# Reading the interface of a minibinder for pseudouridine synthase

The starting design is a helical minibinder of 73 residues, set against a pseudouridine synthase from Katanobacteria, possibly a single domain of that enzyme. Every structure and every effect on binding described here is predicted by computation rather than measured.

Target sequence: MTQKVDLIFEDDYILVLNKPSGMVVNISDTSPGETLQNYTQEKLAKELADADKESDFYKRGGLVHRIDKETSGVVVAAKDEETFVSLQVQFKGREVEKEYVALIFGKLDEEKIEISAPIGRSPRNRTKMAIVSDGKEAVTTVEQAEERVVDGEVLSLVRAFPKTGRTHQIRVHLAALNHPIVGDDLYAGKRRSVISRKIFGRLMLHAHKITFTHPKTGERASFEAGLPSEFAA

Starting binder: REERRERRREIRRLRREARRSGDVDGEAFELANRYLELADENGAELVFANAEALMRVLRSNPRLAERVARRQR

In silico complex, binder last:
Amino acid sequence: MTQKVDLIFEDDYILVLNKPSGMVVNISDTSPGETLQNYTQEKLAKELADADKESDFYKRGGLVHRIDKETSGVVVAAKDEETFVSLQVQFKGREVEKEYVALIFGKLDEEKIEISAPIGRSPRNRTKMAIVSDGKEAVTTVEQAEERVVDGEVLSLVRAFPKTGRTHQIRVHLAALNHPIVGDDLYAGKRRSVISRKIFGRLMLHAHKITFTHPKTGERASFEAGLPSEFAA
Amino acid sequence: REERRERRREIRRLRREARRSGDVDGEAFELANRYLELADENGAELVFANAEALMRVLRSNPRLAERVARRQR
């Protein structure tokens, strides 16, 4: 499947991008293929050439946050170091609002549920995250949006609002609710993964909307990545 | 088959851990058992590192605990 990064918004200070499912955000030794960072480094070549090469702005190609490889949707990059630091402070201070859309197995019994459960690395499988007592605080709110029936399975489209940004947070929290995400090969279990693969072919999690304070203007700004076609009924 | 056996082994481990810890809160232990029964029935992947984590989440998330109790009716 051809993977394409779409530009949602650009001004003198920020880039807002739509990352495709299956693309890793940051360059690393274990991700030799094209990443979102390869895109931003090419796009910001002039800005990075003038940057302090020891800065995180330079080292991350302007990317101030990340989403999972298989998750699609909005990712923000800064075009200079001052903007990078300003955005980074907002993420650490939980001043960035995020809305995800997911397709989950089953139906939430209530319209809205909040789960607070600390997340850390699984002690039995280092490729997985788990709810662990001494993990990092993680809070996710989930809202039921639409019930669907696909091949006899009850599925739901939900909106997820993480207050924190821990690795695999939404995926782990939804699995803990016994409503794993469709297409989640790590947390949905083998049987549900087979069903997902036959119909959808990807992790059904999309970073739909992000809201933060623009570092230059001081005004709240919101950006959306439209729902991929796999999410349509 | 092989993943189902591994999942059930993991469920049995968590039940044993919960029993050893459940002397203090028998209702949390019963809710943990119900959760694990539902996970086994649904073939769900277990995302809790140990029984303490499961019981703490059930105690600290009343909406989840209520859902688990209701699904056993």

The binder's loop between helices 2 and 3 lies along a target strand, where Val47 and Ala49 make backbone hydrogen bonds with target Ile131. Binder Val47 also rests against the target helix bearing Val172, Ala175 and Ala176, while binder helix 3 covers target Ala117, Ile131 and Val132. Salt bridges lie around this patch, including binder Glu10 with target Arg124 and binder Glu45 with target Lys128.

All substitutions are in the binder. Each variant is made from the running best, initially the starting design, and compared with it.

## 1. Ala44→Gly

Does Ala44→Gly leave binding intact?

Result: No, it greatly impairs predicted binding. Loop residue Ala44 only grazes target Asn178 and Arg192, yet the glycine variant has no reliable docked position. So little contact hardly explains the loss, though glycine may make the loop too flexible. The starting design stays.

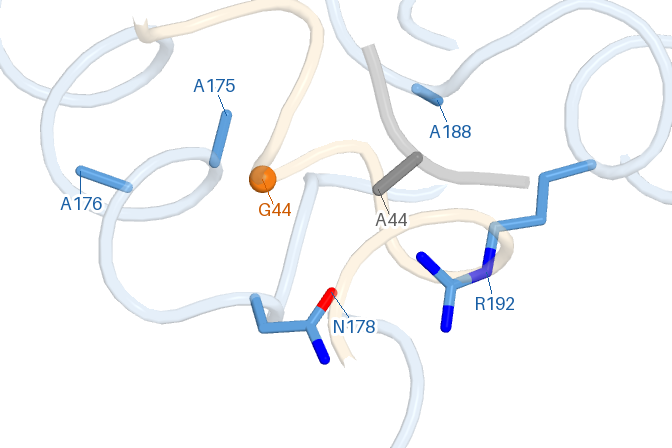
Ala44→Gly overlaid on the earlier pose near target Asn178 and Arg192, with the old side chain gray, the new one orange and target residues blue. In every panel, a dashed line is a polar contact in that particular model; the text counts only contacts that most of the models share.

## 2. Glu45→Trp

Is Glu45→Trp harmful or helpful to the complex?

Result: Very harmful, by prediction. In the same loop, Glu45 pairs with target Lys128 and leans against target Tyr187. With tryptophan, the binder can no longer be placed with confidence, perhaps because the large ring cannot fit where a slender polar side chain does. Glu45 is kept.

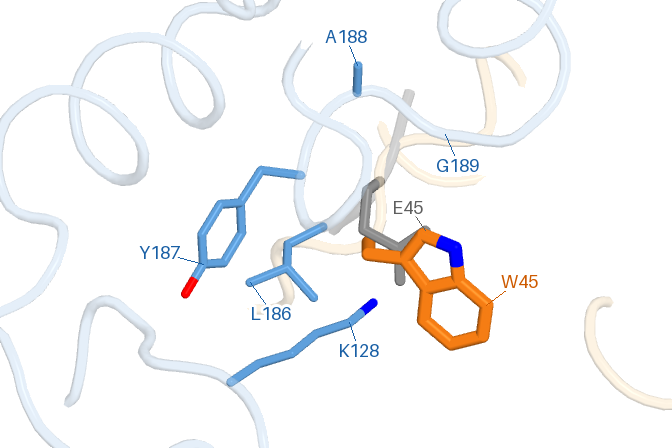
Glu45→Trp with target Lys128, Leu186 and Tyr187.

## 3. Asn50→Asp

Consider Asn50→Asp. Does it raise, lower or preserve binding?

Result: It raises predicted binding. Loop residue Asn50 merely brushes target Ser133, whereas aspartate hydrogen-bonds to both its backbone and its side chain. A carboxylate is a good acceptor for backbone NH and hydroxyl groups, which probably explains the gain.

Binder Glu52 and Ala53 also settle against that serine, although binder Glu3 loses its salt bridge to target Lys190 and binder Ala49 its contact with target Val132. This variant becomes the running best.

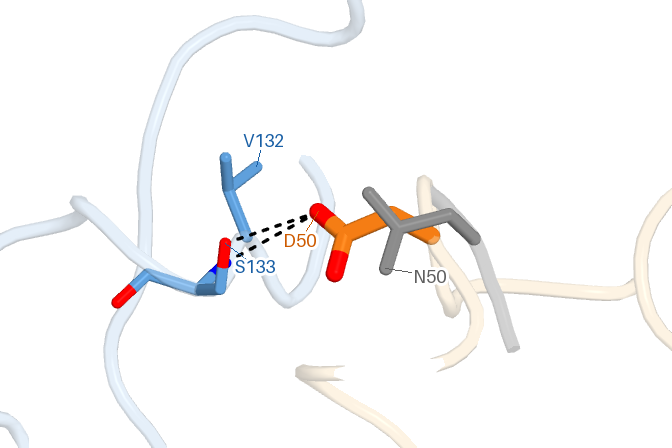
Asn50→Asp with target Val132 and Ser133.

## 4. Glu45→Trp + Val57→Arg

Is the binder improved by Glu45→Trp + Val57→Arg?

Result: It appears not; predicted binding worsens sharply, and no dependable pose emerges. The pair removes the salt bridge to target Lys128 and puts a long, charged side chain where Val57, on helix 3, meets target Ala117. Trp45 is already damaging alone, so the effect of Arg57 is unknown. Neither is kept.

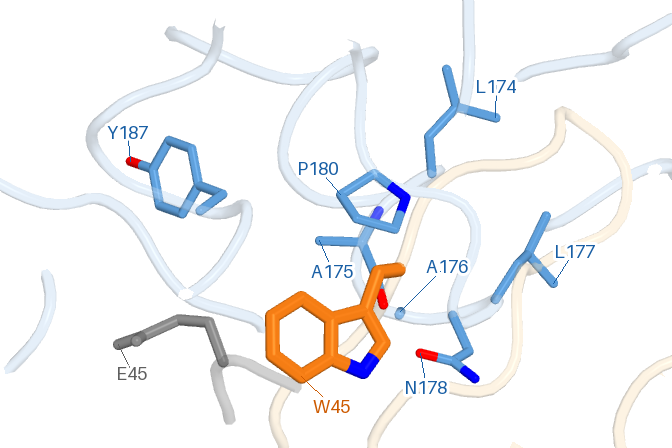
Glu45→Trp overlaid on the earlier pose, with target Ala175, Asn178 and Tyr187.

## 5. Tyr35→Met

How does Tyr35→Met alter the interaction with the target?

Result: The predicted interaction is diminished. From helix 2, Tyr35 lies against target Ala176 and hydrogen-bonds to its backbone. Methionine has no hydroxyl and scarcely reaches that residue, the likely cause of the decline. Binder Arg70 also loses its salt bridge to target Asp109, and new packing against target Lys128, Tyr187 and Arg192 does not compensate. Tyr35 stays.

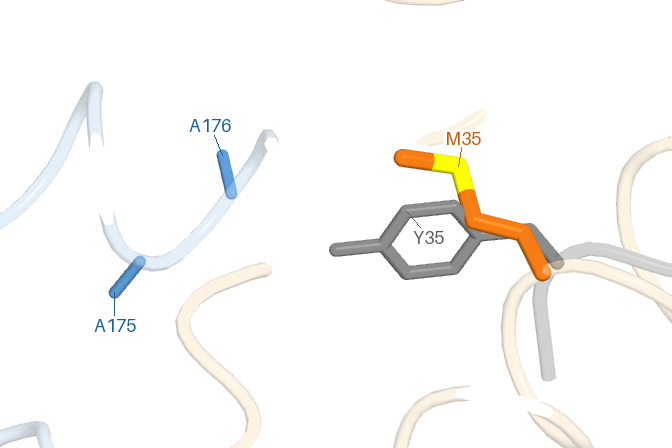
Tyr35→Met with target Ala175 and Ala176.

## 6. Ala49→Gly

Is the Ala49→Gly variant predicted to strengthen or weaken binding?

Result: Neither; predicted binding stays about the same. Removing the methyl group costs this loop residue its packing on target Pro123, but the backbone hydrogen bond to target Ile131 survives. The main chain seems to do the important work here. The running best is unchanged.

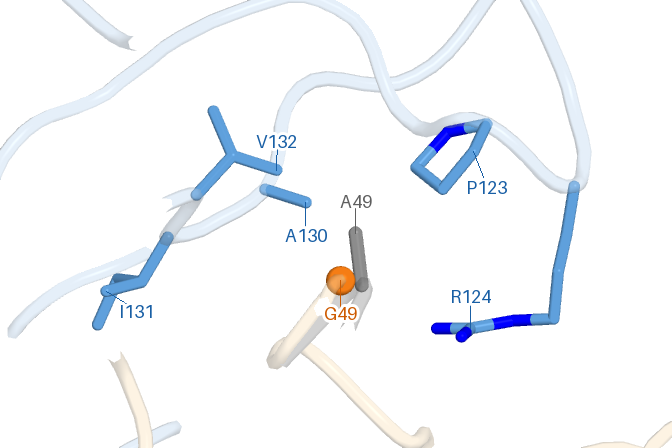
Ala49→Gly with target Pro123, Ile131 and Val132.

## 7. Glu3→Ala + Glu45→Arg

Does Glu3→Ala + Glu45→Arg leave binding intact?

Result: No, predicted binding is badly impaired, and the docking becomes uncertain. Glu3, on helix 1, had rested against target Lys190 and hydrogen-bonded to its backbone. Arg45 brings a positive charge to the former partner of target Lys128. Repulsion is plausible, but the two substitutions cannot be separated, and both are dropped.

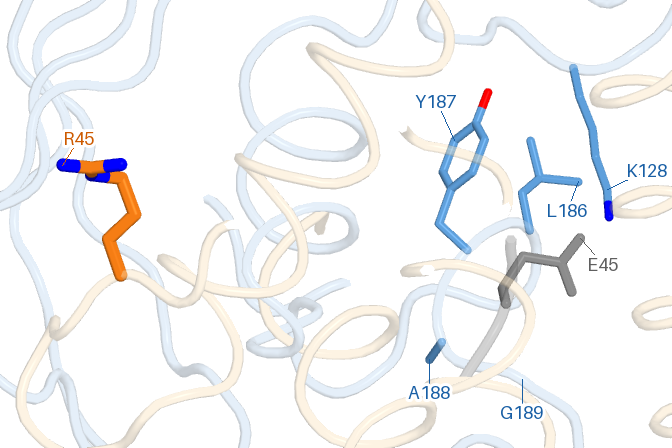
Glu45→Arg overlaid on the earlier pose, with target Lys128 and Tyr187.

## 8. Glu45→Asp + Asp50→Trp

Is Glu45→Asp + Asp50→Trp harmful or helpful to the complex?

Result: Severely harmful in the prediction, which finds no convincing pose. Asp45 keeps the negative charge on a shorter arm, while Trp50 replaces the carboxylate bonded to target Ser133 with a bulky ring. Losing those bonds is a reasonable suspect, but neither substitution is tested alone. Both are discarded.

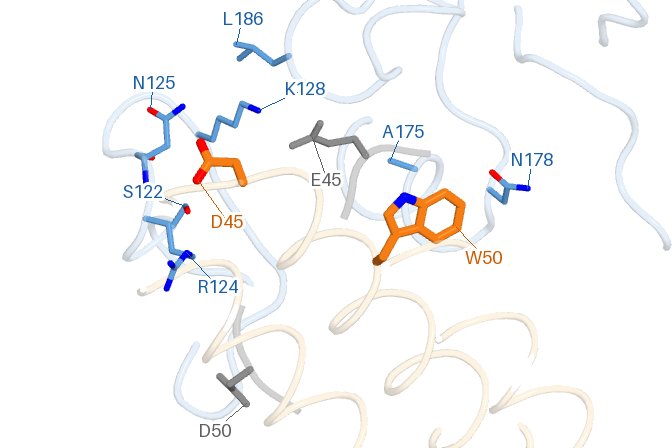
Glu45→Asp + Asp50→Trp overlaid on the earlier pose, with target Arg124, Lys128 and Leu186.

## 9. Ala53→Ser

Consider Ala53→Ser. Does it raise, lower or preserve binding?

Result: It roughly preserves predicted binding. Ala53, on helix 3, nestles against target Ile131, Val132 and Ser133. Serine keeps that packing and adds a hydrogen bond to the backbone of target Ile131, which may only repay the cost of taking a hydroxyl out of water. Ala53 is retained.

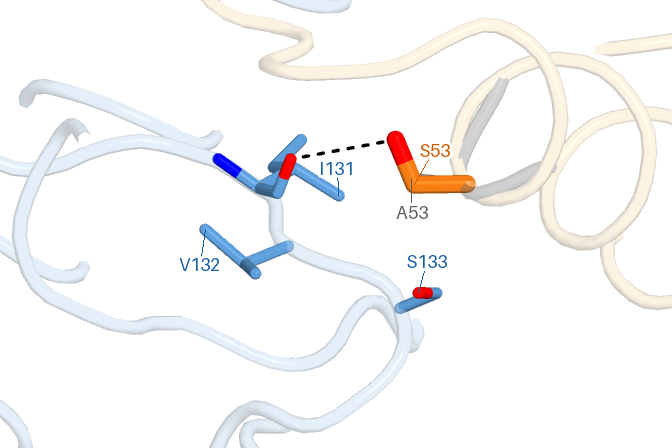
Ala53→Ser with target Ile131, Val132 and Ser133.

## 10. Glu3→Asn + Ala53→Arg

Is the binder improved by Glu3→Asn + Ala53→Arg?

Result: It appears not; predicted binding is far worse, with no trustworthy placement. Asn3 shortens and neutralizes the side chain that meets target Lys190. Arg53 probably crowds the spot beside target Ile131 that alanine and serine both fit, though the pairing leaves this unproven. The running best stands.

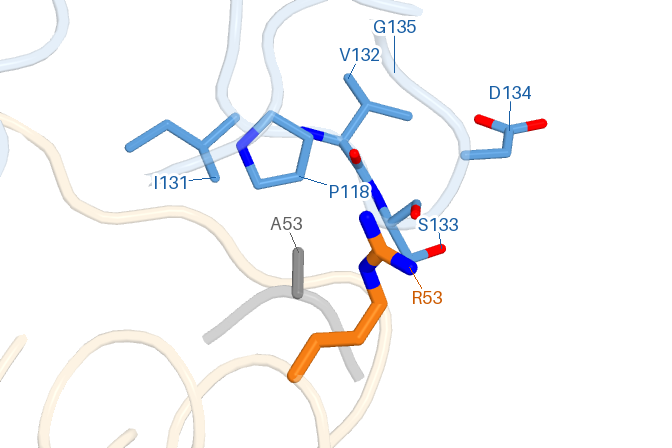
Ala53→Arg overlaid on the earlier pose, with target Ile131, Val132 and Ser133.

## 11. Glu45→Lys

How does Glu45→Lys alter the interaction with the target?

Result: The predicted interaction is greatly diminished, and the binder finds no secure pose. Here the charge is reversed with no accompanying substitution. Glutamate attracts target Lys128, whereas lysine would be expected to repel it and may also disturb the contact with target Tyr187. Glu45 remains.

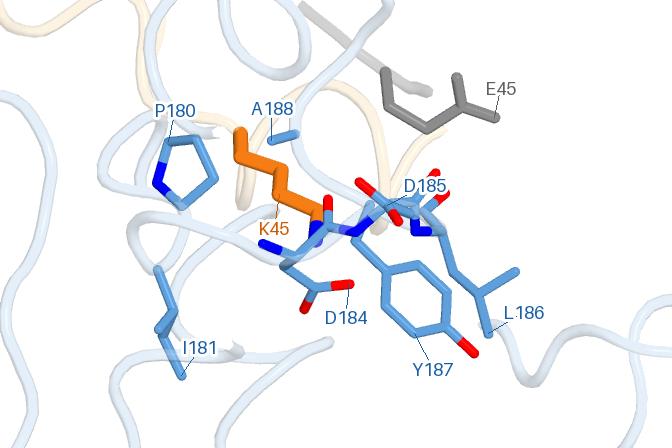
Glu45→Lys overlaid on the earlier pose, with target Asp185, Leu186 and Tyr187.

## 12. Glu45→Asn

Is the Glu45→Asn variant predicted to strengthen or weaken binding?

Result: Neither; predicted binding is much the same. Asparagine gives up the salt bridge to target Lys128 but still rests on target Tyr187, and binder Ala49 regains contact with target Val132. The bridge therefore looks dispensable, suggesting that tryptophan and lysine suffer from what they introduce, bulk or positive charge. The variant is not adopted.

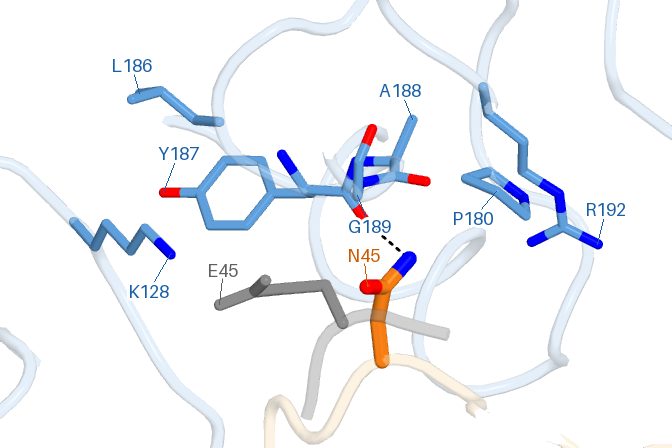
Glu45→Asn with target Lys128 and Tyr187.

## 13. Ala44→Met

Does Ala44→Met leave binding intact?

Result: Yes, and it improves predicted binding. Alanine hardly reaches target Asn178, but the longer, flexible methionine packs against it. Taken with the glycine variant, this suggests that the position benefits from a side chain that supports the loop and spans the gap to the target. Met44 joins Asp50 in the running best.

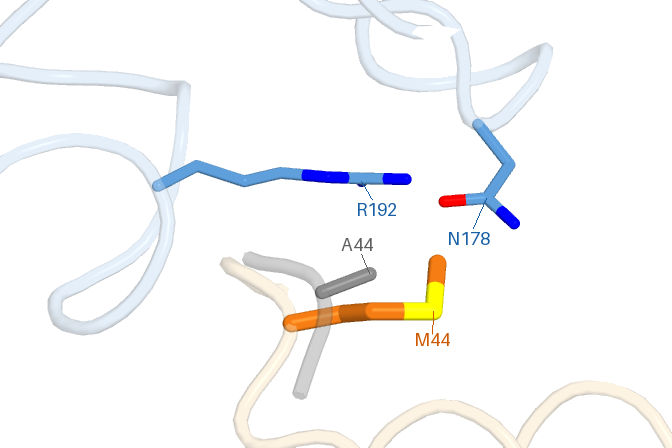
Ala44→Met with target Asn178 and Arg192.

## 14. Ala49→Gly + Asn61→Gln

Is Ala49→Gly + Asn61→Gln harmful or helpful to the complex?

Result: Helpful, by prediction. Gly49 gives up packing on target Pro123 and Val132 while keeping its backbone bond to target Ile131. In the loop after helix 3, Gln61 only skims target Glu114 and Ile115, as asparagine did.

These contacts do not explain the gain. Gly49 alone was neutral in an earlier design and Gln61 is never tested alone, so neither can take the credit. Both enter the running best.

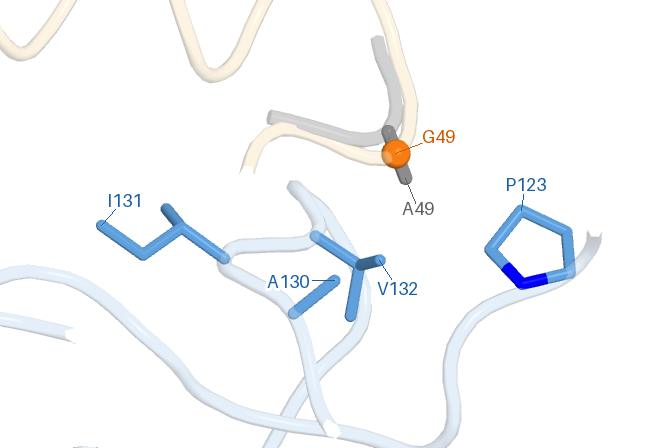
Ala49→Gly with target Pro123, Ile131 and Val132.

## 15. Asn42→Gln + Met55→Phe

Consider Asn42→Gln + Met55→Phe. Does the pair raise, lower or preserve binding?

Result: It preserves predicted binding, with no clear gain. Neither original residue has lasting contact with the target. Gln42, on helix 2, reaches far enough to hydrogen-bond with target Asn178, while Phe55, on helix 3, stays out of the interface. Binder Arg56 also gains contacts with target Ser116 and Pro118. Extra contacts need not mean a better design, and the pair is set aside.

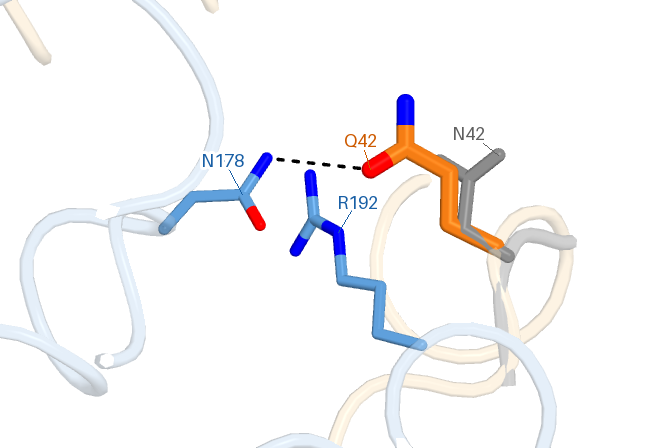
Asn42→Gln with target Asn178 and Arg192.

## 16. Ala32→Met + Arg56→Glu

Is the binder improved by Ala32→Met + Arg56→Glu?

Result: It appears not; predicted binding hardly changes. Position 32, on helix 2, makes no persistent target contact with either side chain. On helix 3, Arg56 only grazes target Ser133, and glutamate loses even that. Both positions seem peripheral, and neither substitution is kept.

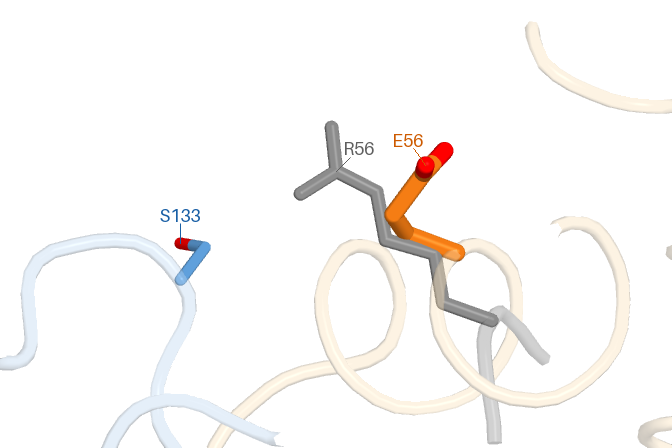
Arg56→Glu with target Ser133.

## 17. Gln72→Arg

How does Gln72→Arg alter the interaction with the target?

Result: It leaves the predicted interaction essentially unaltered. Near the binder's C-terminus, neither glutamine nor arginine engages the target steadily, so the added charge presumably faces solvent. Gln72 stays.

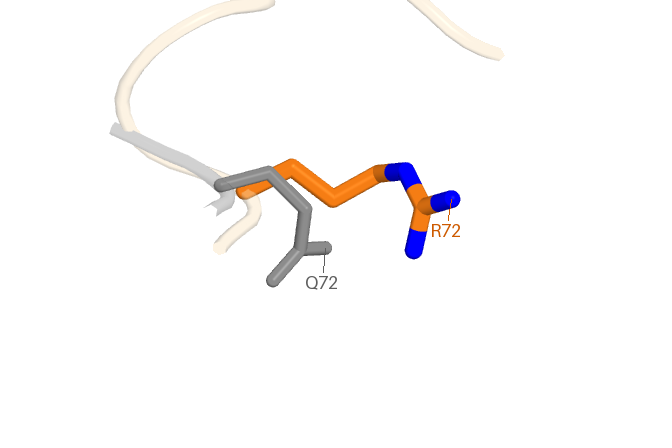
Gln72→Arg, with no target residue close enough to be drawn.

## 18. Glu10→Gln + Val57→Asp

Is the Glu10→Gln + Val57→Asp variant predicted to strengthen or weaken binding?

Result: It is predicted to weaken it greatly, leaving no credible pose. Gln10, on helix 1, lacks the charge for the salt bridge with target Arg124. Asp57 puts a carboxylate, which is costly to bury, where valine packs on target Ala117. Either or both could be responsible, and neither is carried forward.

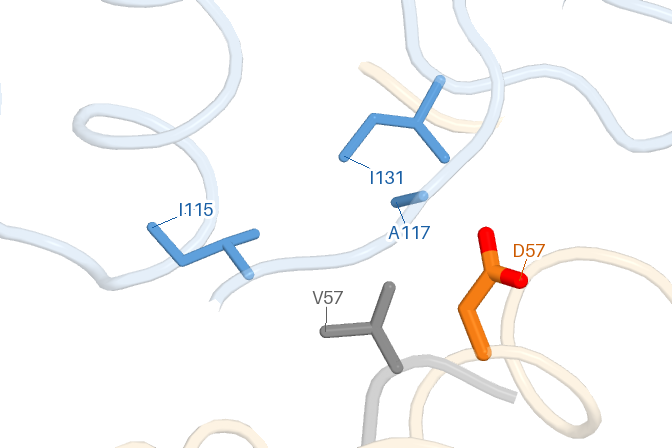
Val57→Asp with target Ile115, Ala117 and Ile131.

## The final design

The best design overall is variant 14, carrying Ala44→Met + Ala49→Gly + Asn50→Asp + Asn61→Gln. Its modelled interface is confident, and its predicted binding is far better than that of the starting design.

Final binder: REERRERRREIRRLRREARRSGDVDGEAFELANRYLELADENGMELVFGDAEALMRVLRSQPRLAERVARRQR

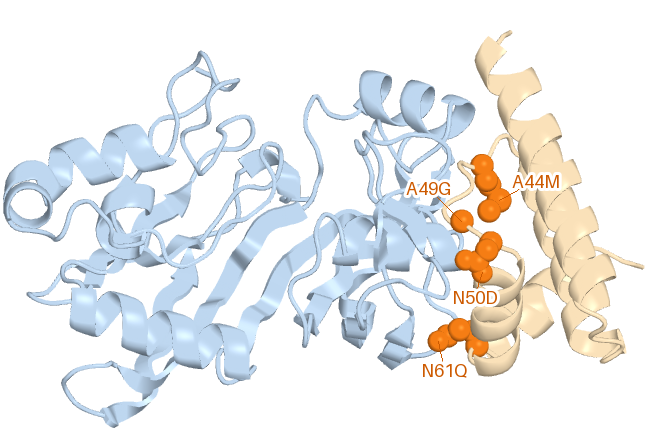
The whole final complex, with the target pale blue, the binder pale orange and the side chains that differ from the start as orange spheres.

## What does this target want from a binder?

The predictions favor a binder loop that pairs its backbone with target Ile131 through positions 47 and 49, where 49 can be alanine or glycine. Binder Val47 and Phe48 supply hydrophobic packing, though neither is varied. Around them, the favored side chains are aspartate at 50 to hydrogen-bond with target Ser133, methionine at 44 to reach target Asn178, and tyrosine at 35 to bond with the backbone of target Ala176.

Binder position 45 accepts glutamate or asparagine against target Tyr187, and position 53 accepts small alanine or serine against target Ile131. Binder Val57 on target Ala117 and binder Glu10 opposite target Arg124 look worth keeping, though they are changed only in combinations.

The predictions disfavor glycine at binder position 44, methionine at 35, and tryptophan or lysine at 45. Less certainly, since the evidence comes from paired substitutions, they warn against bulk at 50 or 53 and charge at 57.